# Side-chain substitutions in a minibinder against a Pseudomonas phage tail assembly chaperone-like protein

A helical surface that mixes nonpolar and charged groups poses a difficult chemical problem: a binder must cover the former without depriving the latter of water, unless it offers polar partners in return. The target here, a phage tail assembly chaperone-like domain-containing protein from Pseudomonas, presents such a helix, with several acidic side chains, followed by a loop rich in basic ones. The binder is a helical miniprotein of 94 residues. All structures and binding changes described here are computed predictions, not observations.

Target sequence: MSTADDDANAERRWRDGELESVKWLRERHRDEVELGSSTSLSTDEYGELLAYMQLLRDWPQSSKFPVQKYRPKKPSWIAVQTQ

Starting binder: NPAREKAYNEAKIALMAIVVAAVKNLENRKKALRKMIEGAERGVEEGVEAIIKFFKENGFKFEEGFTRRIWERAKSLVSREEMLEALRDMLEAL

In the starting complex, binder helix 1 lies against the target helix and reaches the loop. Binder helix 4 meets target T43, D44 and E48, while helix 5 approaches target L55, Q61 and S62. Each mutant is made from, and compared with, the best design so far, called the incumbent.

## F66D/A93I

Binder F66, in helix 4, rests against target T43 and D44; A93, in helix 5, touches target S62 and makes a backbone hydrogen bond to target Q61. Introduced into this binder, F66D/A93I is a predicted setback for binding, and the starting design stays. No reliable pose emerges. Aspartate may repel target D44, or isoleucine may crowd the loop, but their effects cannot be separated.

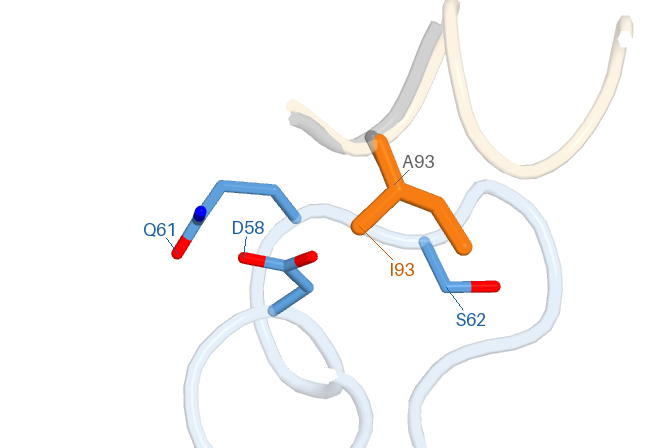
A93I overlaid on the earlier pose, with the old side chain gray, the new one orange, and target D58, Q61 and S62 blue. These views use one predicted model apiece and draw its polar contacts as dashes; the discussion ignores those that don't recur across predictions.

## I13V/A17L

In binder helix 1, I13 nestles among target E48, A51, Y52 and L55, and A17 faces target G47. This mutant shows a large loss in predicted affinity, and its placement is uncertain. Valine probably fills less space where bulk is useful, while leucine adds bulk where the helices approach closely; either could be responsible.

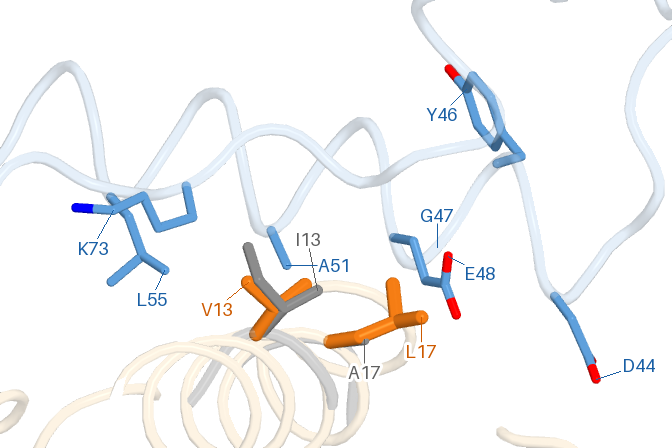
I13V/A17L overlaid on the earlier pose, near target G47, E48, A51 and L55.

## R69W

Binder R69, in helix 4, forms a salt bridge with target D44. The R69W mutant is predicted to bind the target far worse. Its contacts cannot be assigned, but tryptophan cannot replace the charge pair, and its rigid ring may also fit poorly.

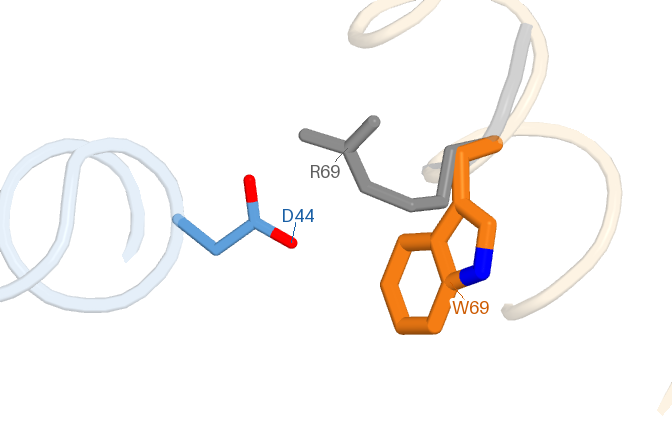
R69W overlaid on the earlier pose, beside target D44.

## N9Q

Binder N9, in helix 1, lies against target K73. The N9Q substitution greatly helps predicted binding, and this mutant becomes the incumbent. Q9 keeps the contact with target K73, while binder E5 now meets target Y70 and binder A93 settles against target Q61. An extra methylene may let the same amide reach the loop more comfortably, allowing the whole binder to seat better.

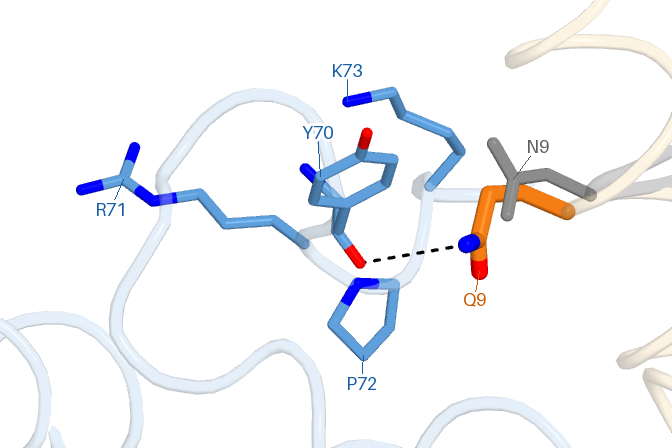
N9Q beside target Y70, R71, P72 and K73.

## D89G

Binder D89, in helix 5, only grazes target S63. D89G pushes predicted binding sharply downward, leaving no dependable model of the complex. So slight a contact explains little, although glycine may destabilize the helix.

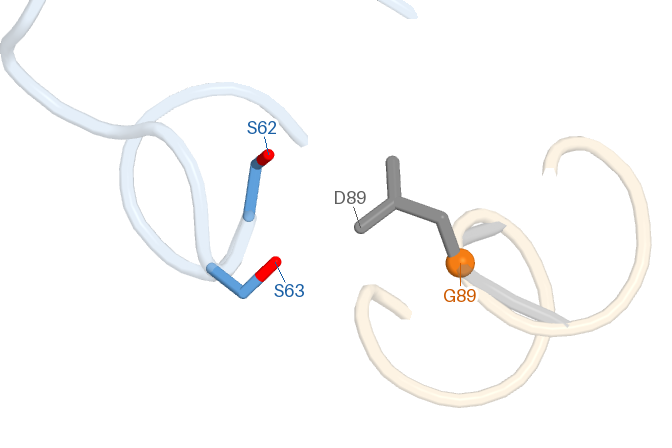
D89G overlaid on the earlier pose, near target S62 and S63.

## E85L/A93T

In binder helix 5, E85 brushes target K64, and A93 sits against target Q61 with its backbone hydrogen bond. Judged against the incumbent, this mutant's modelled hold on the target is far looser. Its pose is unresolved. Leucine may forfeit a weak attraction to the lysine, and β-branched threonine may suit the helix less well than alanine.

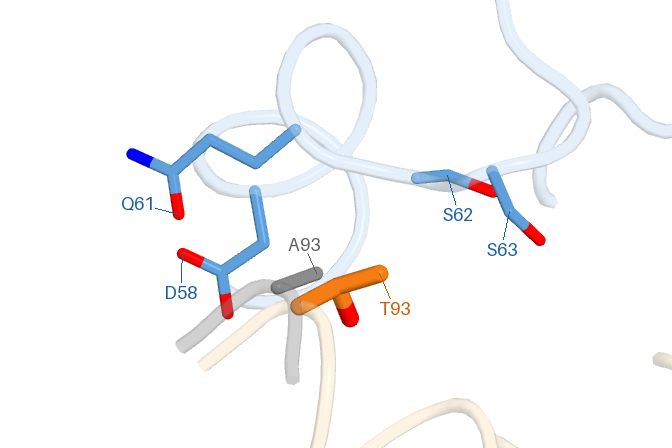
A93T near target D58, Q61, S62 and S63.

## M16R

Binder M16, in helix 1, covers target A51 and Q54. Introducing M16R is a major setback for predicted binding. No trustworthy pose results, plausibly because a charged group is costly to bury where methionine offers a flexible nonpolar surface.

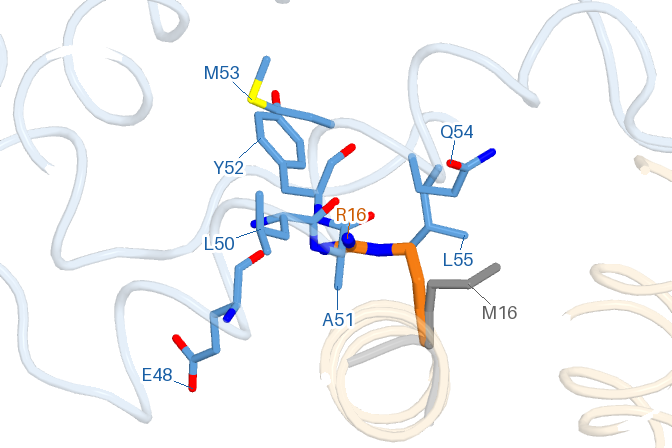
M16R overlaid on the earlier pose, near target A51, Q54 and L55.

## E5R/I13K

In the incumbent's helix 1, E5 touches target Y70, and I13 contacts target E48, Y52, L55 and P75. E5R/I13K gives a large loss in computed affinity, with no well-defined complex. Burying lysine among largely nonpolar groups is a likely penalty, though arginine near the basic target loop could also contribute.

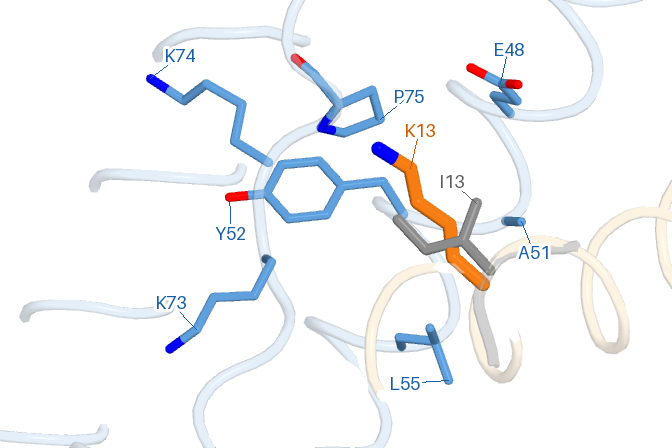
I13K overlaid on the earlier pose, among target E48, Y52, L55 and P75.

## E5D/A93N

Binder E5 and A93, near opposite ends of the chain, contact target Y70 and Q61, respectively. The E5D/A93N mutant is expected to bind far worse and cannot be placed reliably. Aspartate may fall short of the tyrosine, and asparagine may crowd the glutamine; both also favor helices less than the residues they replace.

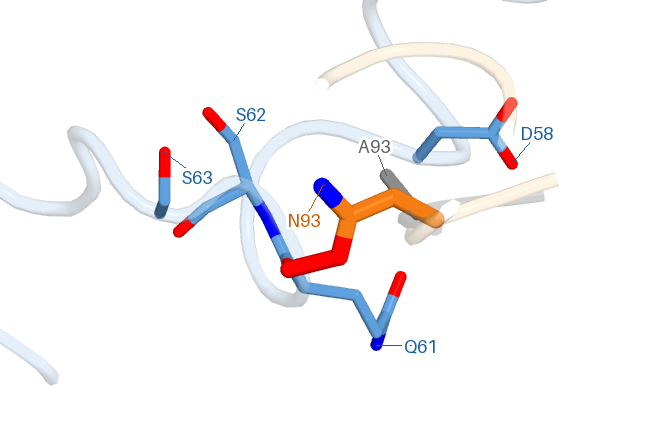
A93N near target D58, Q61, S62 and S63.

## V48L

Binder V48 lies in helix 3 and has no persistent contact with the target. The V48L substitution helps predicted binding and joins N9Q in the incumbent. L48 makes no lasting target contact either, so the interface does not explain the gain. Leucine may stabilize the helix or improve packing within the binder.

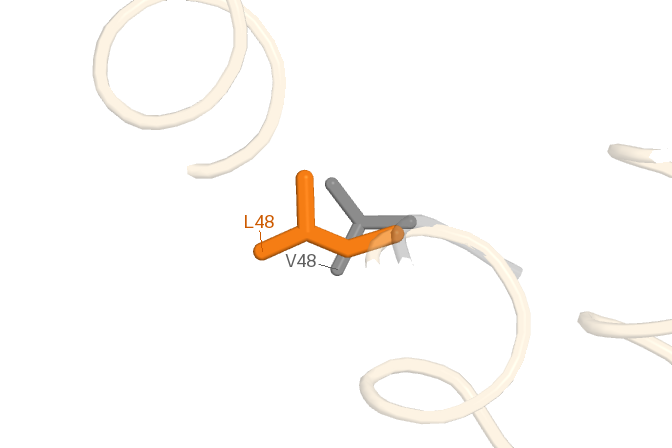
V48L, with no target residue close enough to be drawn.

## A21M

Binder A21, in helix 1, does not consistently reach the target. A21M drives predicted binding steeply downward, so the incumbent stands. M21 lies on target G47, L50 and A51, and the pose shifts. Binder E10 gains a hydrogen bond to target S76, but binder Q9 loses target K73, and binder I13 trades target E48 and A51 for K73 and P75. Methionine appears to wedge helix 1 out of position.

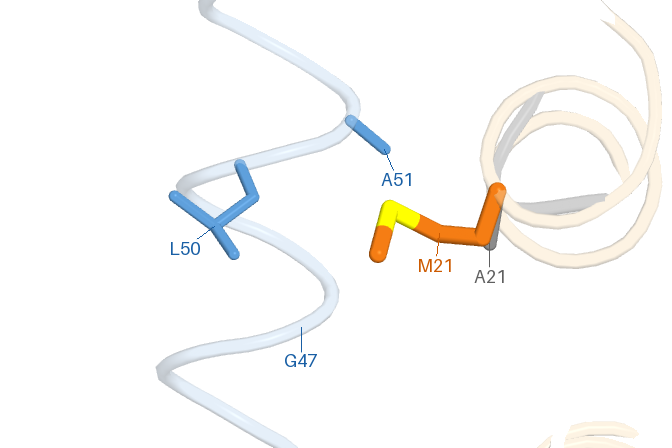
A21M near target G47, L50 and A51, with the old binder overlaid on the new pose.

## I13Q

Binder I13 occupies the patch formed by target E48, A51, Y52 and L55. Relative to the incumbent, the I13Q mutant's predicted grip is much looser. Q13 touches target L55 and P75 and hydrogen-bonds to the backbone of target K73. Binder E5 gains a salt bridge to target K69, and binder Q9 a hydrogen bond to the backbone of target Y70, but binder A17 and F66 lose target G47 and T43, respectively. Polar bonds to the loop apparently cannot repay poorer packing along the helix.

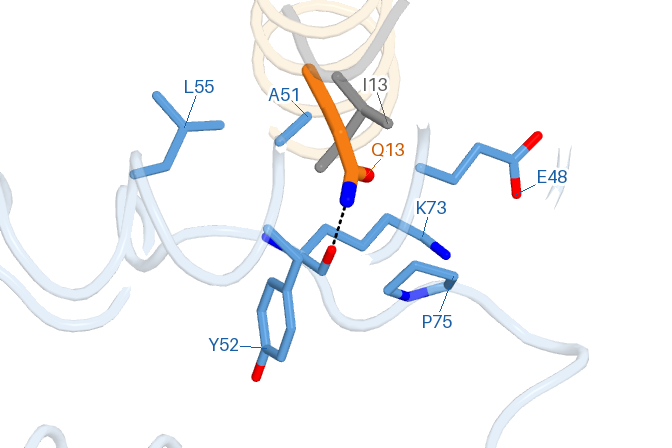
I13Q among target E48, A51, Y52, L55, K73 and P75.

## R73Y

Binder R73, in helix 4, forms salt bridges with target D44 and E48. In this binder, R73Y is a severe setback for computed binding. The new contacts are uncertain, but neutral tyrosine presumably leaves these carboxylates less well compensated.

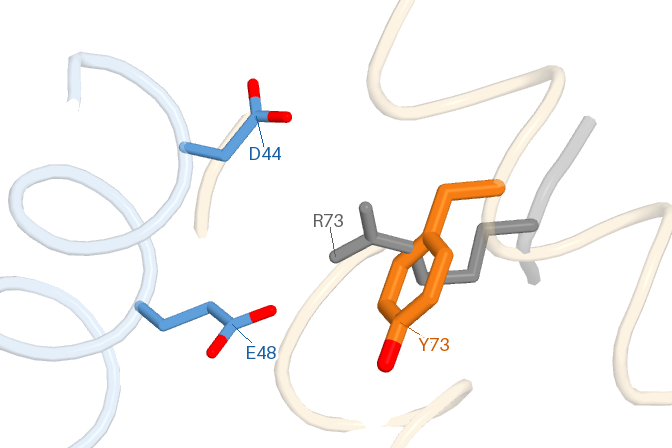
R73Y beside target D44 and E48.

## D89H

Binder D89 makes only glancing contact with target S62 and S63. The D89H mutant shows a large drop in predicted affinity and has no settled pose. Because glycine also fares badly, aspartate itself may matter, perhaps through attraction to the basic loop or interactions within the binder; the direct contacts do not decide this.

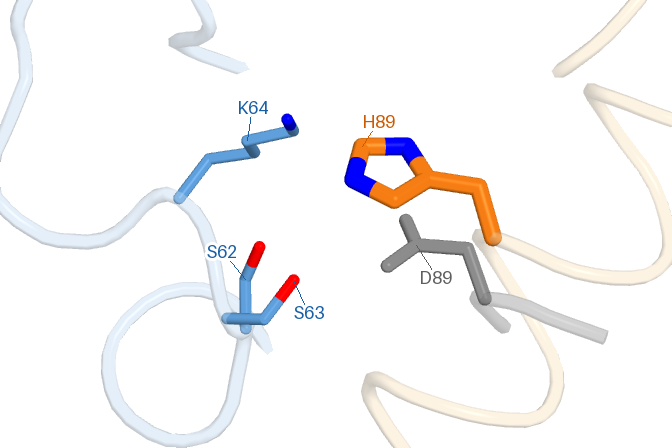
D89H near target S62, S63 and K64.

## E5P/M90W

Binder E5 leans on target Y70, and M90, in helix 5, on target L55. Together, E5P and M90W badly hurt predicted binding, and no credible arrangement is found. Proline could distort helix 1, and tryptophan could overfill the space beside the leucine; neither is tested alone.

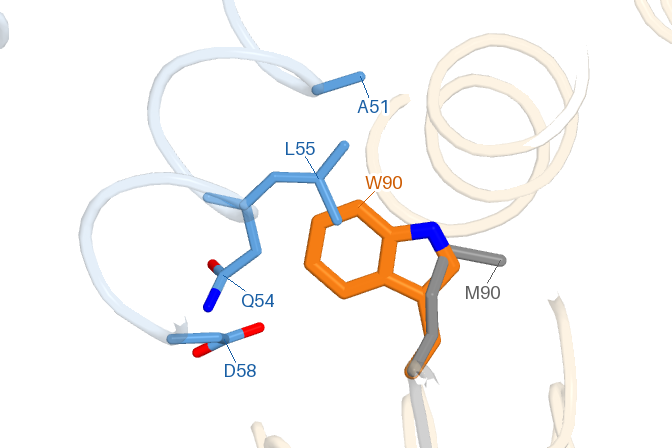
M90W overlaid on the earlier pose, near target A51, Q54, L55 and D58.

## R69E/I70T

In binder helix 4, R69 pairs with target D44, which neighboring I70 only skims. R69E/I70T sends predicted binding far downward, and the geometry is undetermined. Charge reversal probably turns attraction into repulsion, consistent with the need for a cation suggested by R69W, although threonine may also weaken local packing.

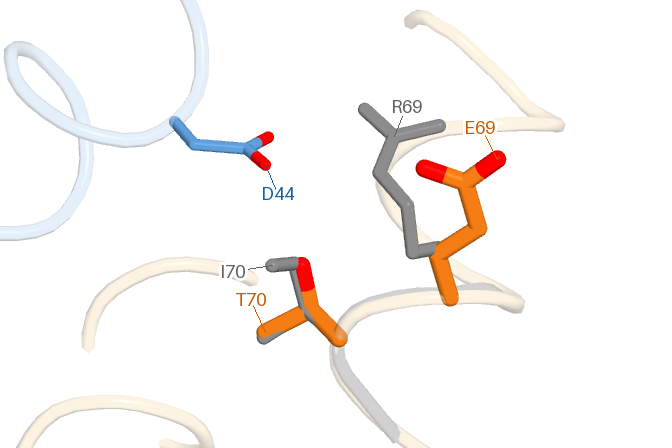
R69E/I70T beside target D44.

## V20W/L94Y

Binder V20, in helix 1, contacts target L50, A51 and Q54, and the binder's terminal L94 also meets target Q54. Compared with the incumbent, V20W/L94Y has a far looser modelled hold, without a clear pose. One or both aromatic rings may be too large for the space around that glutamine.

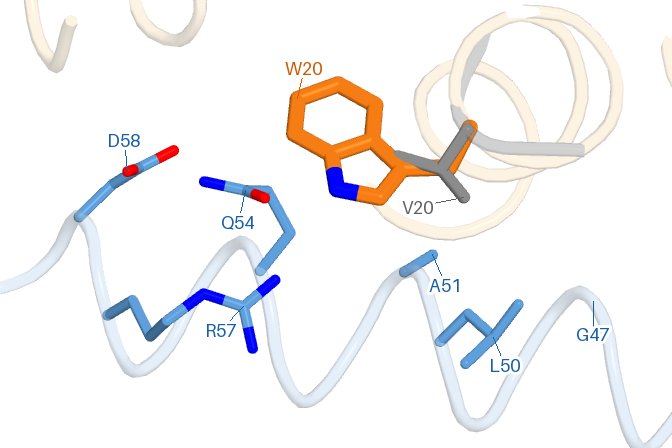
V20W overlaid on the earlier pose, near target L50, A51 and Q54.

## K6E/A21M

Neither K6 nor A21, both in binder helix 1, maintains contact with the target. The K6E/A21M mutant is predicted to bind better, and both substitutions are kept. E6 lies against target K73 and forms a salt bridge with it, while M21 rests on target Y46 and G47.

A21M alone is strongly unfavorable in the same background, so K6E accounts for the difference between these mutants. Replacing a like charge with an opposite one may anchor helix 1, letting methionine settle beside target Y46 instead of L50 and A51. Whether M21 then adds anything is unknown, because K6E is not tested alone.

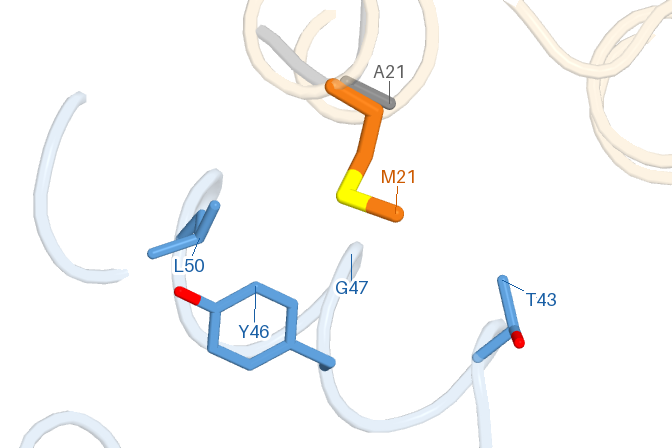
A21M near target T43, Y46, G47 and L50.

## What the target asks of a binder

The best design overall is K6E/N9Q/A21M/V48L, which is predicted to bind far better than the start and has a confidently modelled interface.

Final binder: NPAREEAYQEAKIALMAIVVMAVKNLENRKKALRKMIEGAERGVEEGLEAIIKFFKENGFKFEEGFTRRIWERAKSLVSREEMLEALRDMLEAL

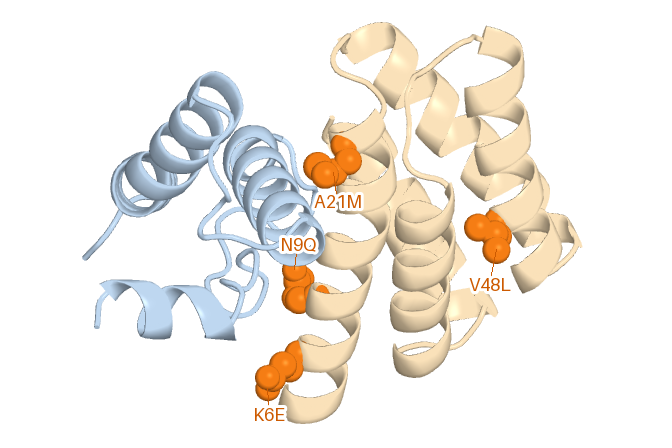
The final complex, with the target pale blue, the binder pale orange, and side chains that differ from the start as orange spheres.

The predictions favor a closely fitted nonpolar face against the target helix. Binder I13 covers target E48, A51, Y52 and L55; small A17 faces target G47; and M16, V20, M90 and L94 supply medium-sized hydrophobic side chains around target L50, A51, Q54 and L55. Binder R29 adds a hydrogen bond to target Q54, despite lying near target R57.

On either side, the predictions favor complementary charge. Binder R69 and R73 engage the acidic patch of target D44 and E48, with aromatic F66 alongside. At the loop, acidic E6 and the long amide of Q9 on the binder meet target K73, while binder E5 touches target Y70. Binder positions with little or no contact also count, with aspartate preferred at 89 and leucine at 48.

The predictions disfavor polar or charged replacements at binder positions 13 and 16, removal of either helix 4 arginine at the acidic patch, and M21 without E6. Larger residues at binder positions 17, 20, 90, 93 and 94 also warrant caution, although that evidence comes only from double mutants.